The target is a flavoprotein domain-containing protein from Protostomia, possibly one domain of a longer chain. No binding has been measured here: every structure, contact and outcome below is a computed prediction.

Target sequence: MGTCSRRLNLLLGVTGSVAAIKVSELVQLFNDKNFNIIIIPTKASQYFMKLDEQSNIQHGIINDLTANKNEVKNLYFLDEDEWLTWHERNDPILHIELRNWADICLIAPLDANTLAKLSNGLCDNLLTNVVRAWDIRNKLLFLAPAMNTYMYEHPLTRKQLDILKTFGYIEIESIEKTLMCGQKGLGAMSSTQTIVDTIISRLAERT

The starting design is a minibinder of 80 residues.

Starting design: GPAEEIMDEFVDKTMELQEEMFEEMREAFQKAKEDLNSEEGIKKLEEAKKKIQEKNAKKFQELVENYMKKLEEGEEEANQ

Folding the sequences together gives this model.
């Protein structure tokens, strides 16, 4: 059939929010849509999830990105991986290889800390290095904010999201959730199905 | 169009800035690499990395400010 396409490569940034517990669900939903997935967890996100305990997700090595680009399965890379593999001037740079490997990027959940780093240009970890080198003109990047309601309502949050949107990044808006006090408040990550559906829809618009 | 040219310039300058930062990081790593077995050597590398990252962030903020100003000016000209 003339419409059989290769698998798309999704780079999934995971940051420090309780919504990070949804990452295995996201991986499954994207795998069902025939995506290859590489996960970049921040240190803060690892408090909420243990990737080395997931049998279907393996610690990657940089050669996976160059030799087997469309056969990569569910992998993850840590901040330390970039510096442990780079020994000489001409060695591959991990955040560049990840940027080149990916067809799209999703940051889900996007916490307030990483939002601030991205909007202000602080590149202090693997995820922020990749996003700073992102191929803005040719590749979509999606943001799924997730933070407590008081952080979400702070004026700085909308200002920082608006800065990122001027770069062409696509916000998948937060939703209401019942708080511990029993009241409802915005700031929860959008549902995993909404995130997947939004990305599929936007990809279809580009083709 | 003018908006695409503004974006292209921003992207080009951002890429140049990222390349500068990573070259400085490479140099800091190379200077430290024989000392990485000591607490003092590791601490010096982390301090150098932090300084490089903060300097780069300040330059990026200047690029963003200029980019957003040009986008605003382009919209004003289109509306005249």
């Amino acid at each position: 059939m003339g419409t059989c396409s290769r698998r798309l490569n999704l780079l999934l940034g995971v940051t420090g929010s309780v919504a990070a517990i949804k990452v295995s669900e996201l991986v499954q939903l994207f795998n069902d849509k025939n995506f290859n997935i590489i996960i970049i967890p921040t240190k803060a996100s690892q408090y909420f999830m243990k990737l080395d305990e997931q049998s279907n997700i393996q610690h990657g090595i940089i050669n996976d990105l160059t030799a087997n680009k469309n056969e990569v399965k569910n992998l993850y890379f840590l901040d330390e991986d970039e510096w442990l593999t780079w020994h000489e001037r001409n060695d591959p740079i991990l955040h560049i290889e990840l940027r080149n490997w990916a067809d799209i990027c999703l940051i889900a959940p996007l916490d307030a800390n990483t939002l601030a780093k991205l909007s202000n240009g602080l590149c202090d970890n693997l995820l922020t290095n990749v996003v700073r080198a992102w191929d803005i003109r040719n590749k979509l990047l999606f943001l799924a904010p997730a933070m407590n309601t008081y952080m979400y309502e702070h004026p700085l949050t909308r200002k920082q999201l608006d800065i990122l949107k001027t770069f062409g990044y696509i916000e998948i808006e937060s939703i209401e959730k019942t708080l511990m006090c029993g009241q409802k408040g915005l700031g929860a990550m959008s549902s995993t199905q909404t995130i997947v559906d939004t990305i599929i829809s936007r990809l279809a618009e580009r083709t | 169009g003018p908006a695409e040219e503004i974006m292209d310039e921003f992207v080009d300058k951002t890429m140049e800035l990222q390349e500068e930062m990573f070259e400085e990081m490479r140099e800091a790593f190379q200077k430290a690499k024989e000392d990485l077995n000591s607490e003092e050597g590791i601490k010096k590398l982390e301090e150098a990395k932090k300084k490089i990252q903060e300097k780069n962030a300040k330059k990026f903020q200047e690029l963003v400010e200029n980019y957003m100003k040009k986008l605003e000016e382009g919209e004003e000209e289109a509306n005249q």

Two of its helices form the modelled interface. On helix 1, M7, F10 and V11 lie near the target's I136, R137 and F167, with D8 in a salt bridge to R137. Further along, F22 and M25 meet a patch around the target's W83, while R26 rests on W86 with its positive charge close to that of R89. The side chain of Q30 hydrogen-bonds to the backbone of H87. On helix 2, F60 covers the target's N120, G121, R132 and F167, Q61 hydrogen-bonds to the backbone of N120, and V64, Y67 and M68 continue along F167, T166 and I163. This design is the first reference, and each variant is compared with the best design so far.

## F10I and A57S

This variant combines two mutations, F10I on helix 1 and A57S on helix 2. Predicted binding is greatly reduced, and the reference stays as it is. In the reference, F10 lies against the target's F167, while A57 only grazes N120, G121 and L122. The model no longer places the variant reliably, so its new contacts can't be read. Isoleucine is greasy but not aromatic, so the loss of a ring facing F167 may matter; the pair doesn't show which mutation does the harm.

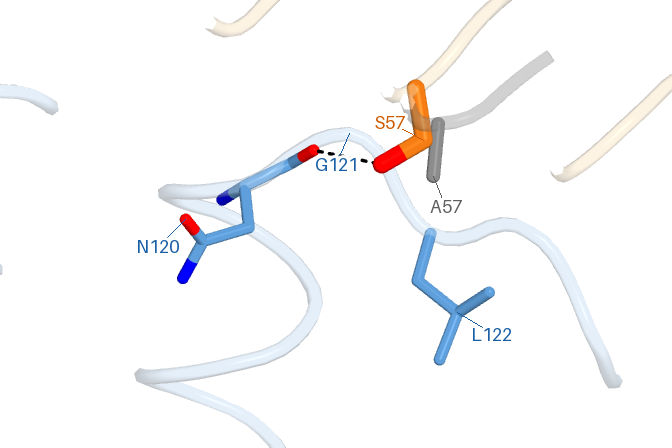
Close-up of A57S, old side chain gray and new one orange, with the target's N120, G121 and L122 in blue. Here and below, any dashes link polar atoms that lie close in one sampled model; only those that persist from model to model count as bonds in the text.

## M7V and F10A

Here M7V and F10A fall together near the start of helix 1. The variant is far inferior to the reference by the score and is not carried forward. M7 touches the target's I136, R137 and F167, and F10 shares F167 with it. Both replacements are smaller, so this end of the helix probably covers less greasy surface. The predicted placement is again unreliable, and the two effects can't be separated.

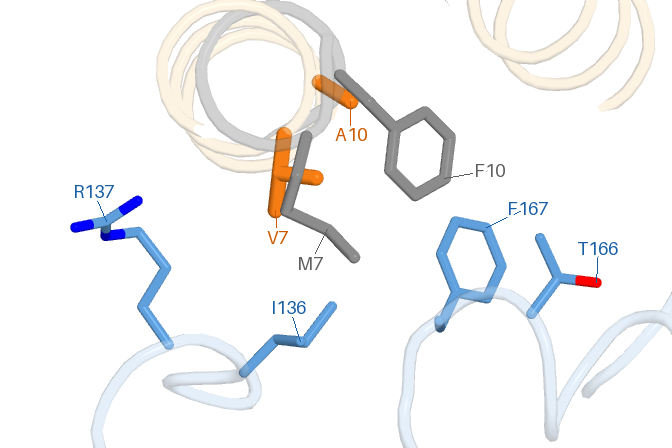
Close-up of M7V and F10A, old side chains gray and new ones orange, with the target's I136, R137, T166 and F167 in blue.

## E4K and Q53I

E4K reverses a charge near the start of helix 1, and Q53I puts a greasy side chain on helix 2. Predicted affinity is essentially unchanged, so the reference stays. Position 4 has no steady contact with the target either before or after. Q53 sits on the target's C123 and D124; I53 sits on L122 and D124 instead. A57 gains contact with L122, while M68 loses I163. One modest contact seems to be traded for another, which would fit the flat result.

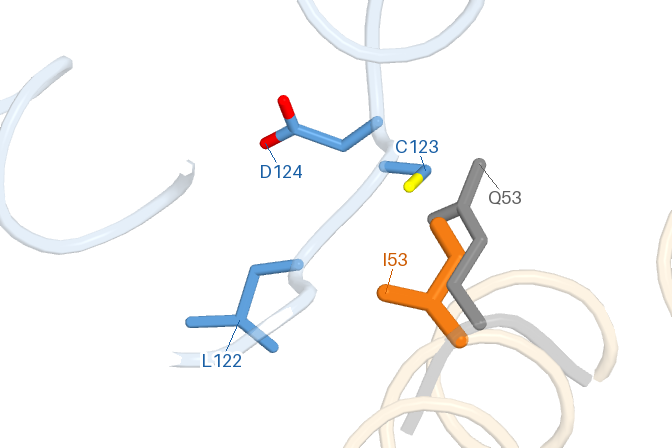
Close-up of Q53I, old side chain gray and new one orange, with the target's L122, C123 and D124 in blue.

## E23Y and V64I

The next variant carries E23Y on helix 1 and V64I on helix 2. It comes out far behind in the prediction, and the reference is kept. E23 lies at the edge of the target's R89, and V64 rests against F167. Tyrosine removes a negative charge beside a positive residue, which is a plausible cost. V64I is a small change between greasy side chains, but it can't be cleared, because the two were tested together and the variant has no dependable pose.

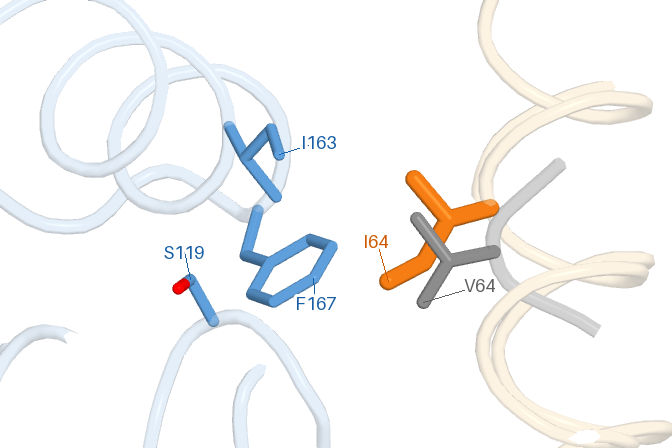
Close-up of V64I, old side chain gray and new one orange, with the target's S119, I163 and F167 in blue.

## R26I and F60D

R26I replaces a charged residue on helix 1, and F60D places an acid on helix 2. The pair is predicted to destabilize the complex severely, and it is dropped. R26 lies on the target's W86 near the like-charged R89. F60 has the broader contact, reaching N120, G121, R132 and F167. A small, charged aspartate is a poor substitute for a large aromatic ring against F167, so F60D is the likelier culprit, though the pairing leaves this unproven.

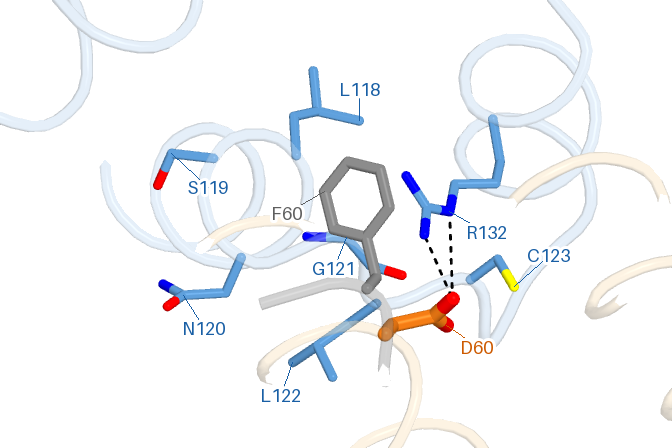
Close-up of F60D, old side chain gray and new one orange, with the target's L118, S119, N120, G121, L122, C123 and R132 in blue.

## L17H and E23D

Both mutations are on helix 1: L17H and E23D. Predicted affinity decreases sharply, and the reference stands. L17 has only a marginal contact with the target's R132, and E23 a marginal one with R89. Aspartate keeps the negative charge of glutamate but is shorter, and L17H swaps a greasy side chain for a polar one. Such slight contacts don't explain so large a loss, and the modelled pose is too uncertain to help.

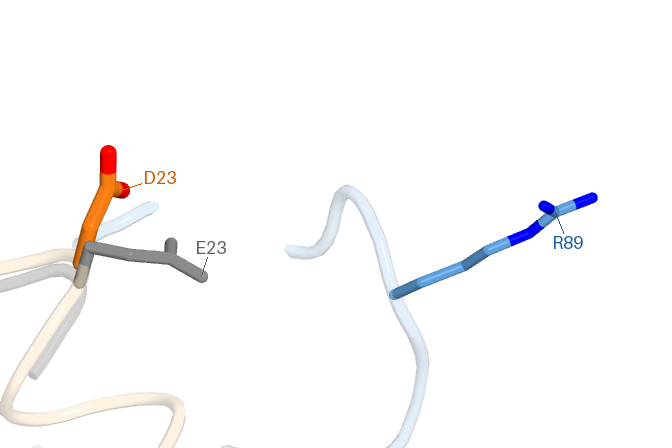
Close-up of E23D, old side chain gray and new one orange, with the target's R89 in blue.

## Q30M and M68L

Q30M lies on helix 1 and M68L on helix 2. Predicted binding is improved, and this variant becomes the new reference. Q30 gives up its hydrogen bond to the backbone of the target's H87, and M30 settles on W86 instead. F29 also gains W86, while F22 loses it. At the other site, M68 touches I163, whereas L68 touches T166. More greasy surface against W86 may account for the gain, but M68L arrives at the same time and its share is unknown.

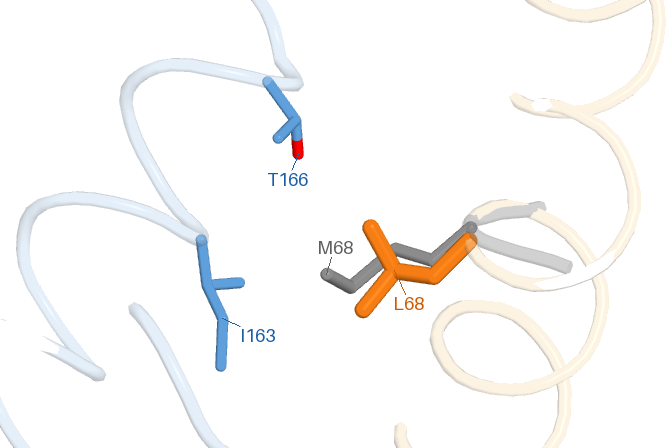
Close-up of M68L, old side chain gray and new one orange, with the target's I163 and T166 in blue.

## M15L and R26M

Two more helix 1 mutations are added to the new reference, M15L and R26M. The variant is superior by the score and takes over as the reference. M15 has no steady contact, while L15 reaches the target's A133. R26 sits on W86; M26 covers both W83 and W86. An uncharged, greasy side chain probably suits this tryptophan patch, and it also removes a positive charge from the neighbourhood of R89. The separate contributions remain unresolved.

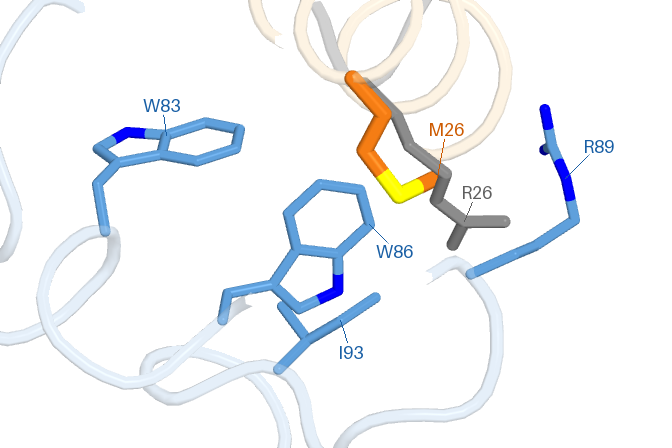
Close-up of R26M, old side chain gray and new one orange, with the target's W83, W86, R89 and I93 in blue.

## Q18H and L45Y

Q18H is on helix 1 and L45Y on helix 2. Together they are predicted to stabilize the complex, and the pair is carried forward in a new reference. Q18 hydrogen-bonds to the target's H95 and N129 and lies against R132. H18 keeps the bond to H95 and stays in contact with N129 and R132. L45 has no steady contact, and Y45 only skims W83. A57 also gains G121. These contacts differ too little to explain the improvement with confidence.

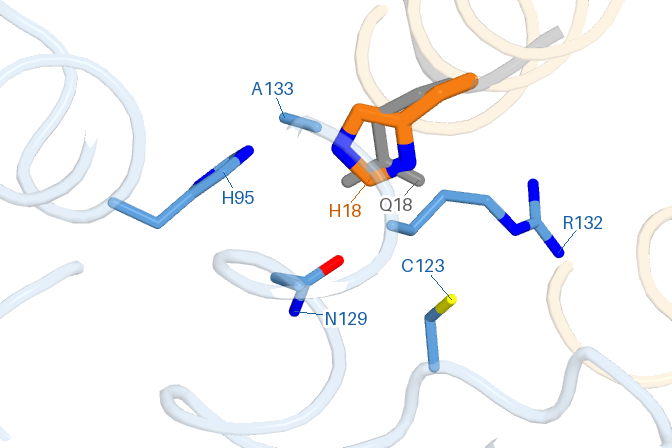
Close-up of Q18H, old side chain gray and new one orange, with the target's H95, C123, N129, R132 and A133 in blue.

## F29Y and Q53I

F29Y adds a hydroxyl group on helix 1, and Q53I returns on helix 2 in this newer background. The variant scores level with the reference, which is retained. Y29 keeps the contacts of F29 with the target's W83 and W86, as expected when the aromatic ring is preserved. I53 holds C123 and D124 and adds L122. A57 exchanges G121 for L122.

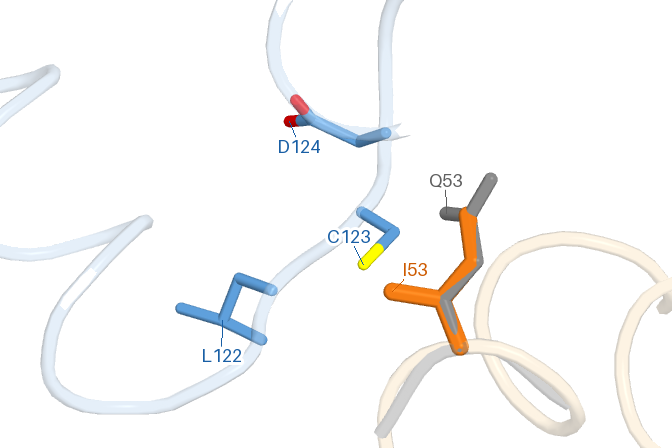
Close-up of Q53I beside F29Y's partner site, old side chain gray and new one orange, with the target's L122, C123 and D124 in blue.

## E27D and Q53I

This time Q53I is paired with E27D on helix 1. There is no real change in predicted binding, and the reference remains. D27 keeps the salt bridge that E27 makes with the target's R89, so the key charge pairing survives the shorter side chain. I53 trades C123 for L122 while holding D124. M26 picks up I93, and A57 again moves from G121 to L122.

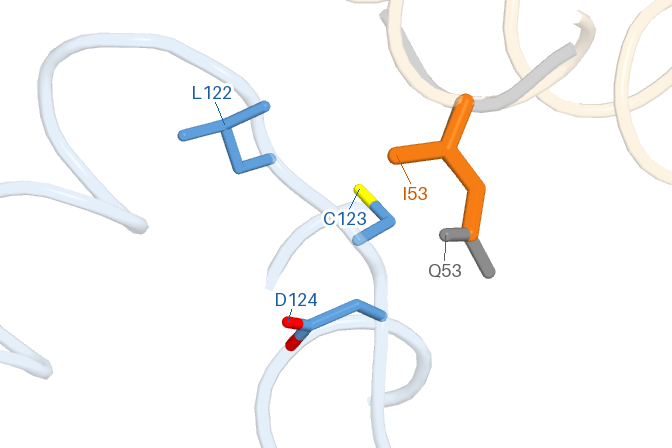
Close-up of Q53I, old side chain gray and new one orange, with the target's L122, C123 and D124 in blue.

## M21E and E54Q

M21E puts an acid on helix 1, and E54Q removes one from helix 2. Predicted affinity holds steady, and the reference is not replaced. M21 touches the target's C123; E21 forms a salt bridge with R132 instead. Meanwhile N56 loses its hydrogen bond to R132 and A57 loses G121. The new charge pairing may offset those losses. Residue 54 stays at the fringe of L122 in both forms.

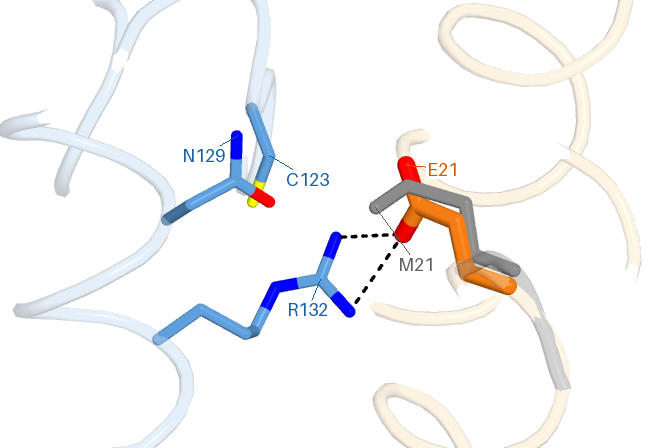
Close-up of M21E, old side chain gray and new one orange, with the target's C123, N129 and R132 in blue.

## M7S and E27D

M7S and E27D are both on helix 1. The prediction puts the variant on a par with the reference, which stays in place. M7 touches the target's F167, and S7, small and polar, has no steady contact. D27 again keeps the salt bridge to R89, M26 gains I93, and A57 loses G121. The M7 contact therefore seems dispensable in this background.

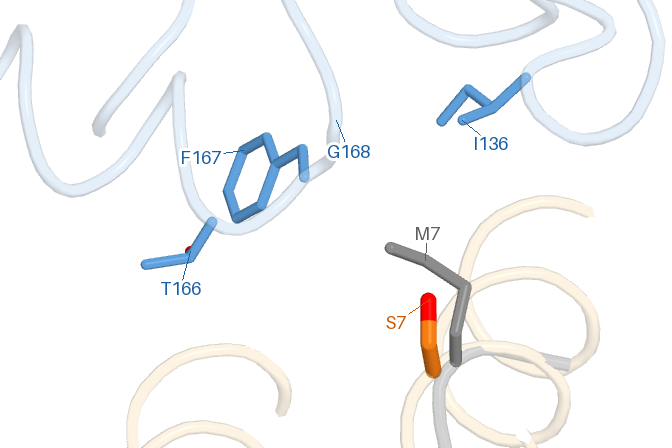
Close-up of M7S, old side chain gray and new one orange, with the target's I136, T166, F167 and G168 in blue.

## F10Q and N56L

F10Q makes helix 1 more polar, while N56L makes helix 2 greasier. The variant falls far behind in the prediction and is set aside. F10 lies on the target's F167, where glutamine offers no aromatic ring. N56 hydrogen-bonds to R132, which leucine's side chain cannot do. Either loss could contribute, and the unreliable pose gives no way to divide the blame.

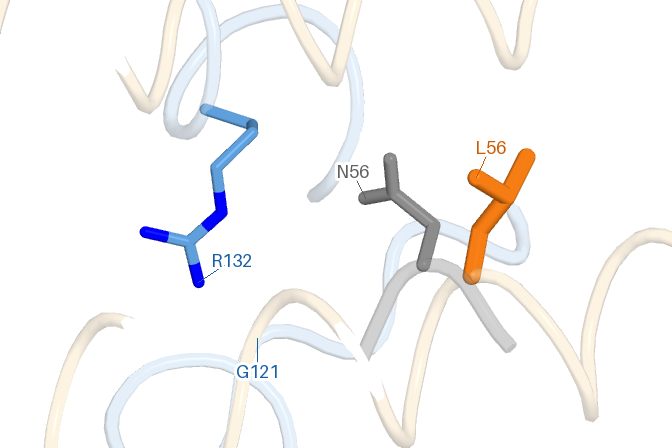
Close-up of N56L, old side chain gray and new one orange, with the target's G121 and R132 in blue.

## E54N and L68I

Both mutations are on helix 2: E54N and L68I. The outcome is a predicted tie, so the reference is kept. N54 remains at the margin of the target's L122, as E54 does. L68 touches T166, while I68 makes only a light contact with I163, and A57 loses G121. Leucine and isoleucine are similar in size and greasiness, which may be why this site tolerates the swap.

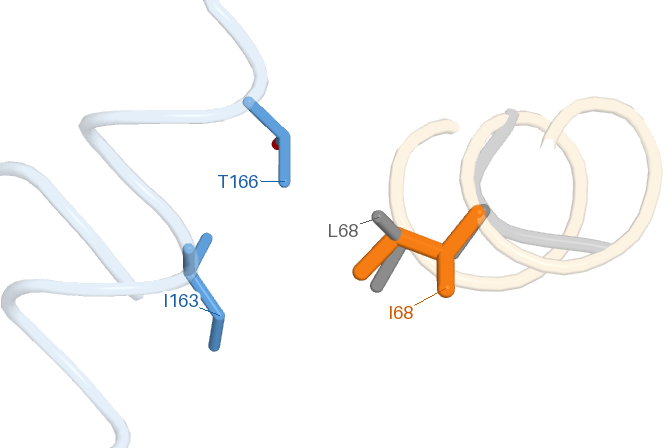
Close-up of L68I, old side chain gray and new one orange, with the target's I163 and T166 in blue.

## E54M and Q61N

E54M and Q61N also fall on helix 2. Predicted binding is unchanged, and the reference is not displaced. M54 still meets only the edge of the target's L122. N61 preserves both the contact with N120 and the side-chain hydrogen bond to its backbone, so the shorter amide appears sufficient. A57 loses G121 once more.

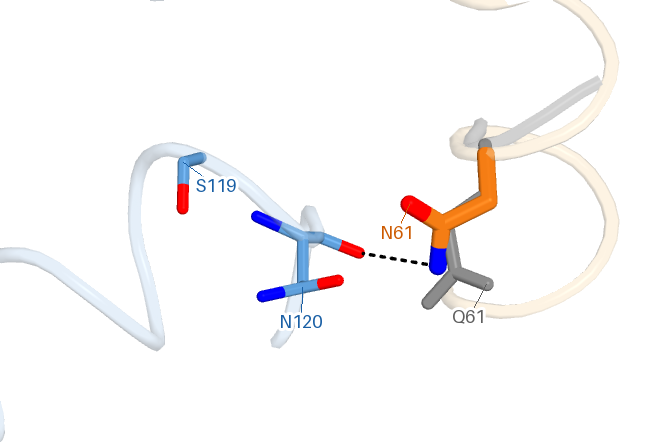
Close-up of Q61N, old side chain gray and new one orange, with the target's S119 and N120 in blue.

## The final design and what the target wants

The overall best is the reference set by Q18H and L45Y, which also carries Q30M, M68L, M15L and R26M. Its predicted binding is far better than that of the starting design.

Final design: GPAEEIMDEFVDKTLELHEEMFEEMMEAFMKAKEDLNSEEGIKKYEEAKKKIQEKNAKKFQELVENYLKKLEEGEEEANQ

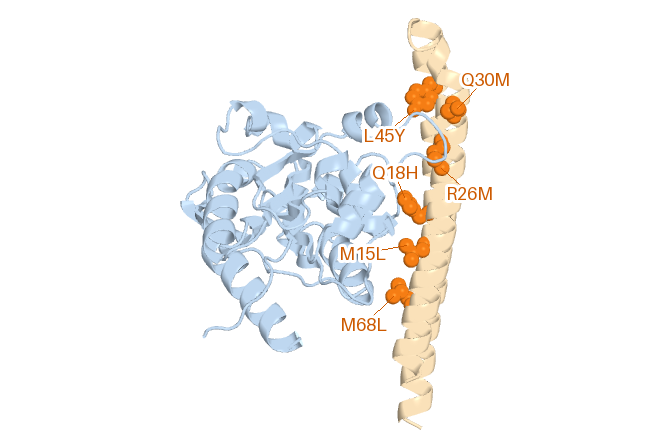
The whole final complex, target pale blue and binder pale orange, with the side chains that differ from the start as orange spheres.

The predictions favor a binder that meets the target's F167 with aromatic side chains. F10 is the clearest case: isoleucine, alanine and glutamine all accompany large losses, though always beside a second mutation. F60 looks similar, on the evidence of one paired variant. M7 also touches F167, yet serine there costs nothing in the later background.

Around the target's W83 and W86, the favored surface is greasy and aromatic: F22, M25, M26, F29 and M30. Tyrosine also serves at 29. Near R89, negative charge is the safer choice. At 27, glutamate and aspartate both keep the salt bridge, but both changes tried at E23 come with large losses, so that residue is best left alone.

Polar side chains suit the middle of the site. H18 pairs with H95, N56 with R132, and Q61 or N61 with the backbone of N120. Positions 53, 54 and 68 are tolerant in the variants tried, and A57's contact with G121 comes and goes without a visible effect on the score.

What to avoid, then, is losing the aromatic ring at 10, placing an acid at 60, or altering E23. Since every variant carries two mutations, these remain predicted tendencies, worth testing one change at a time.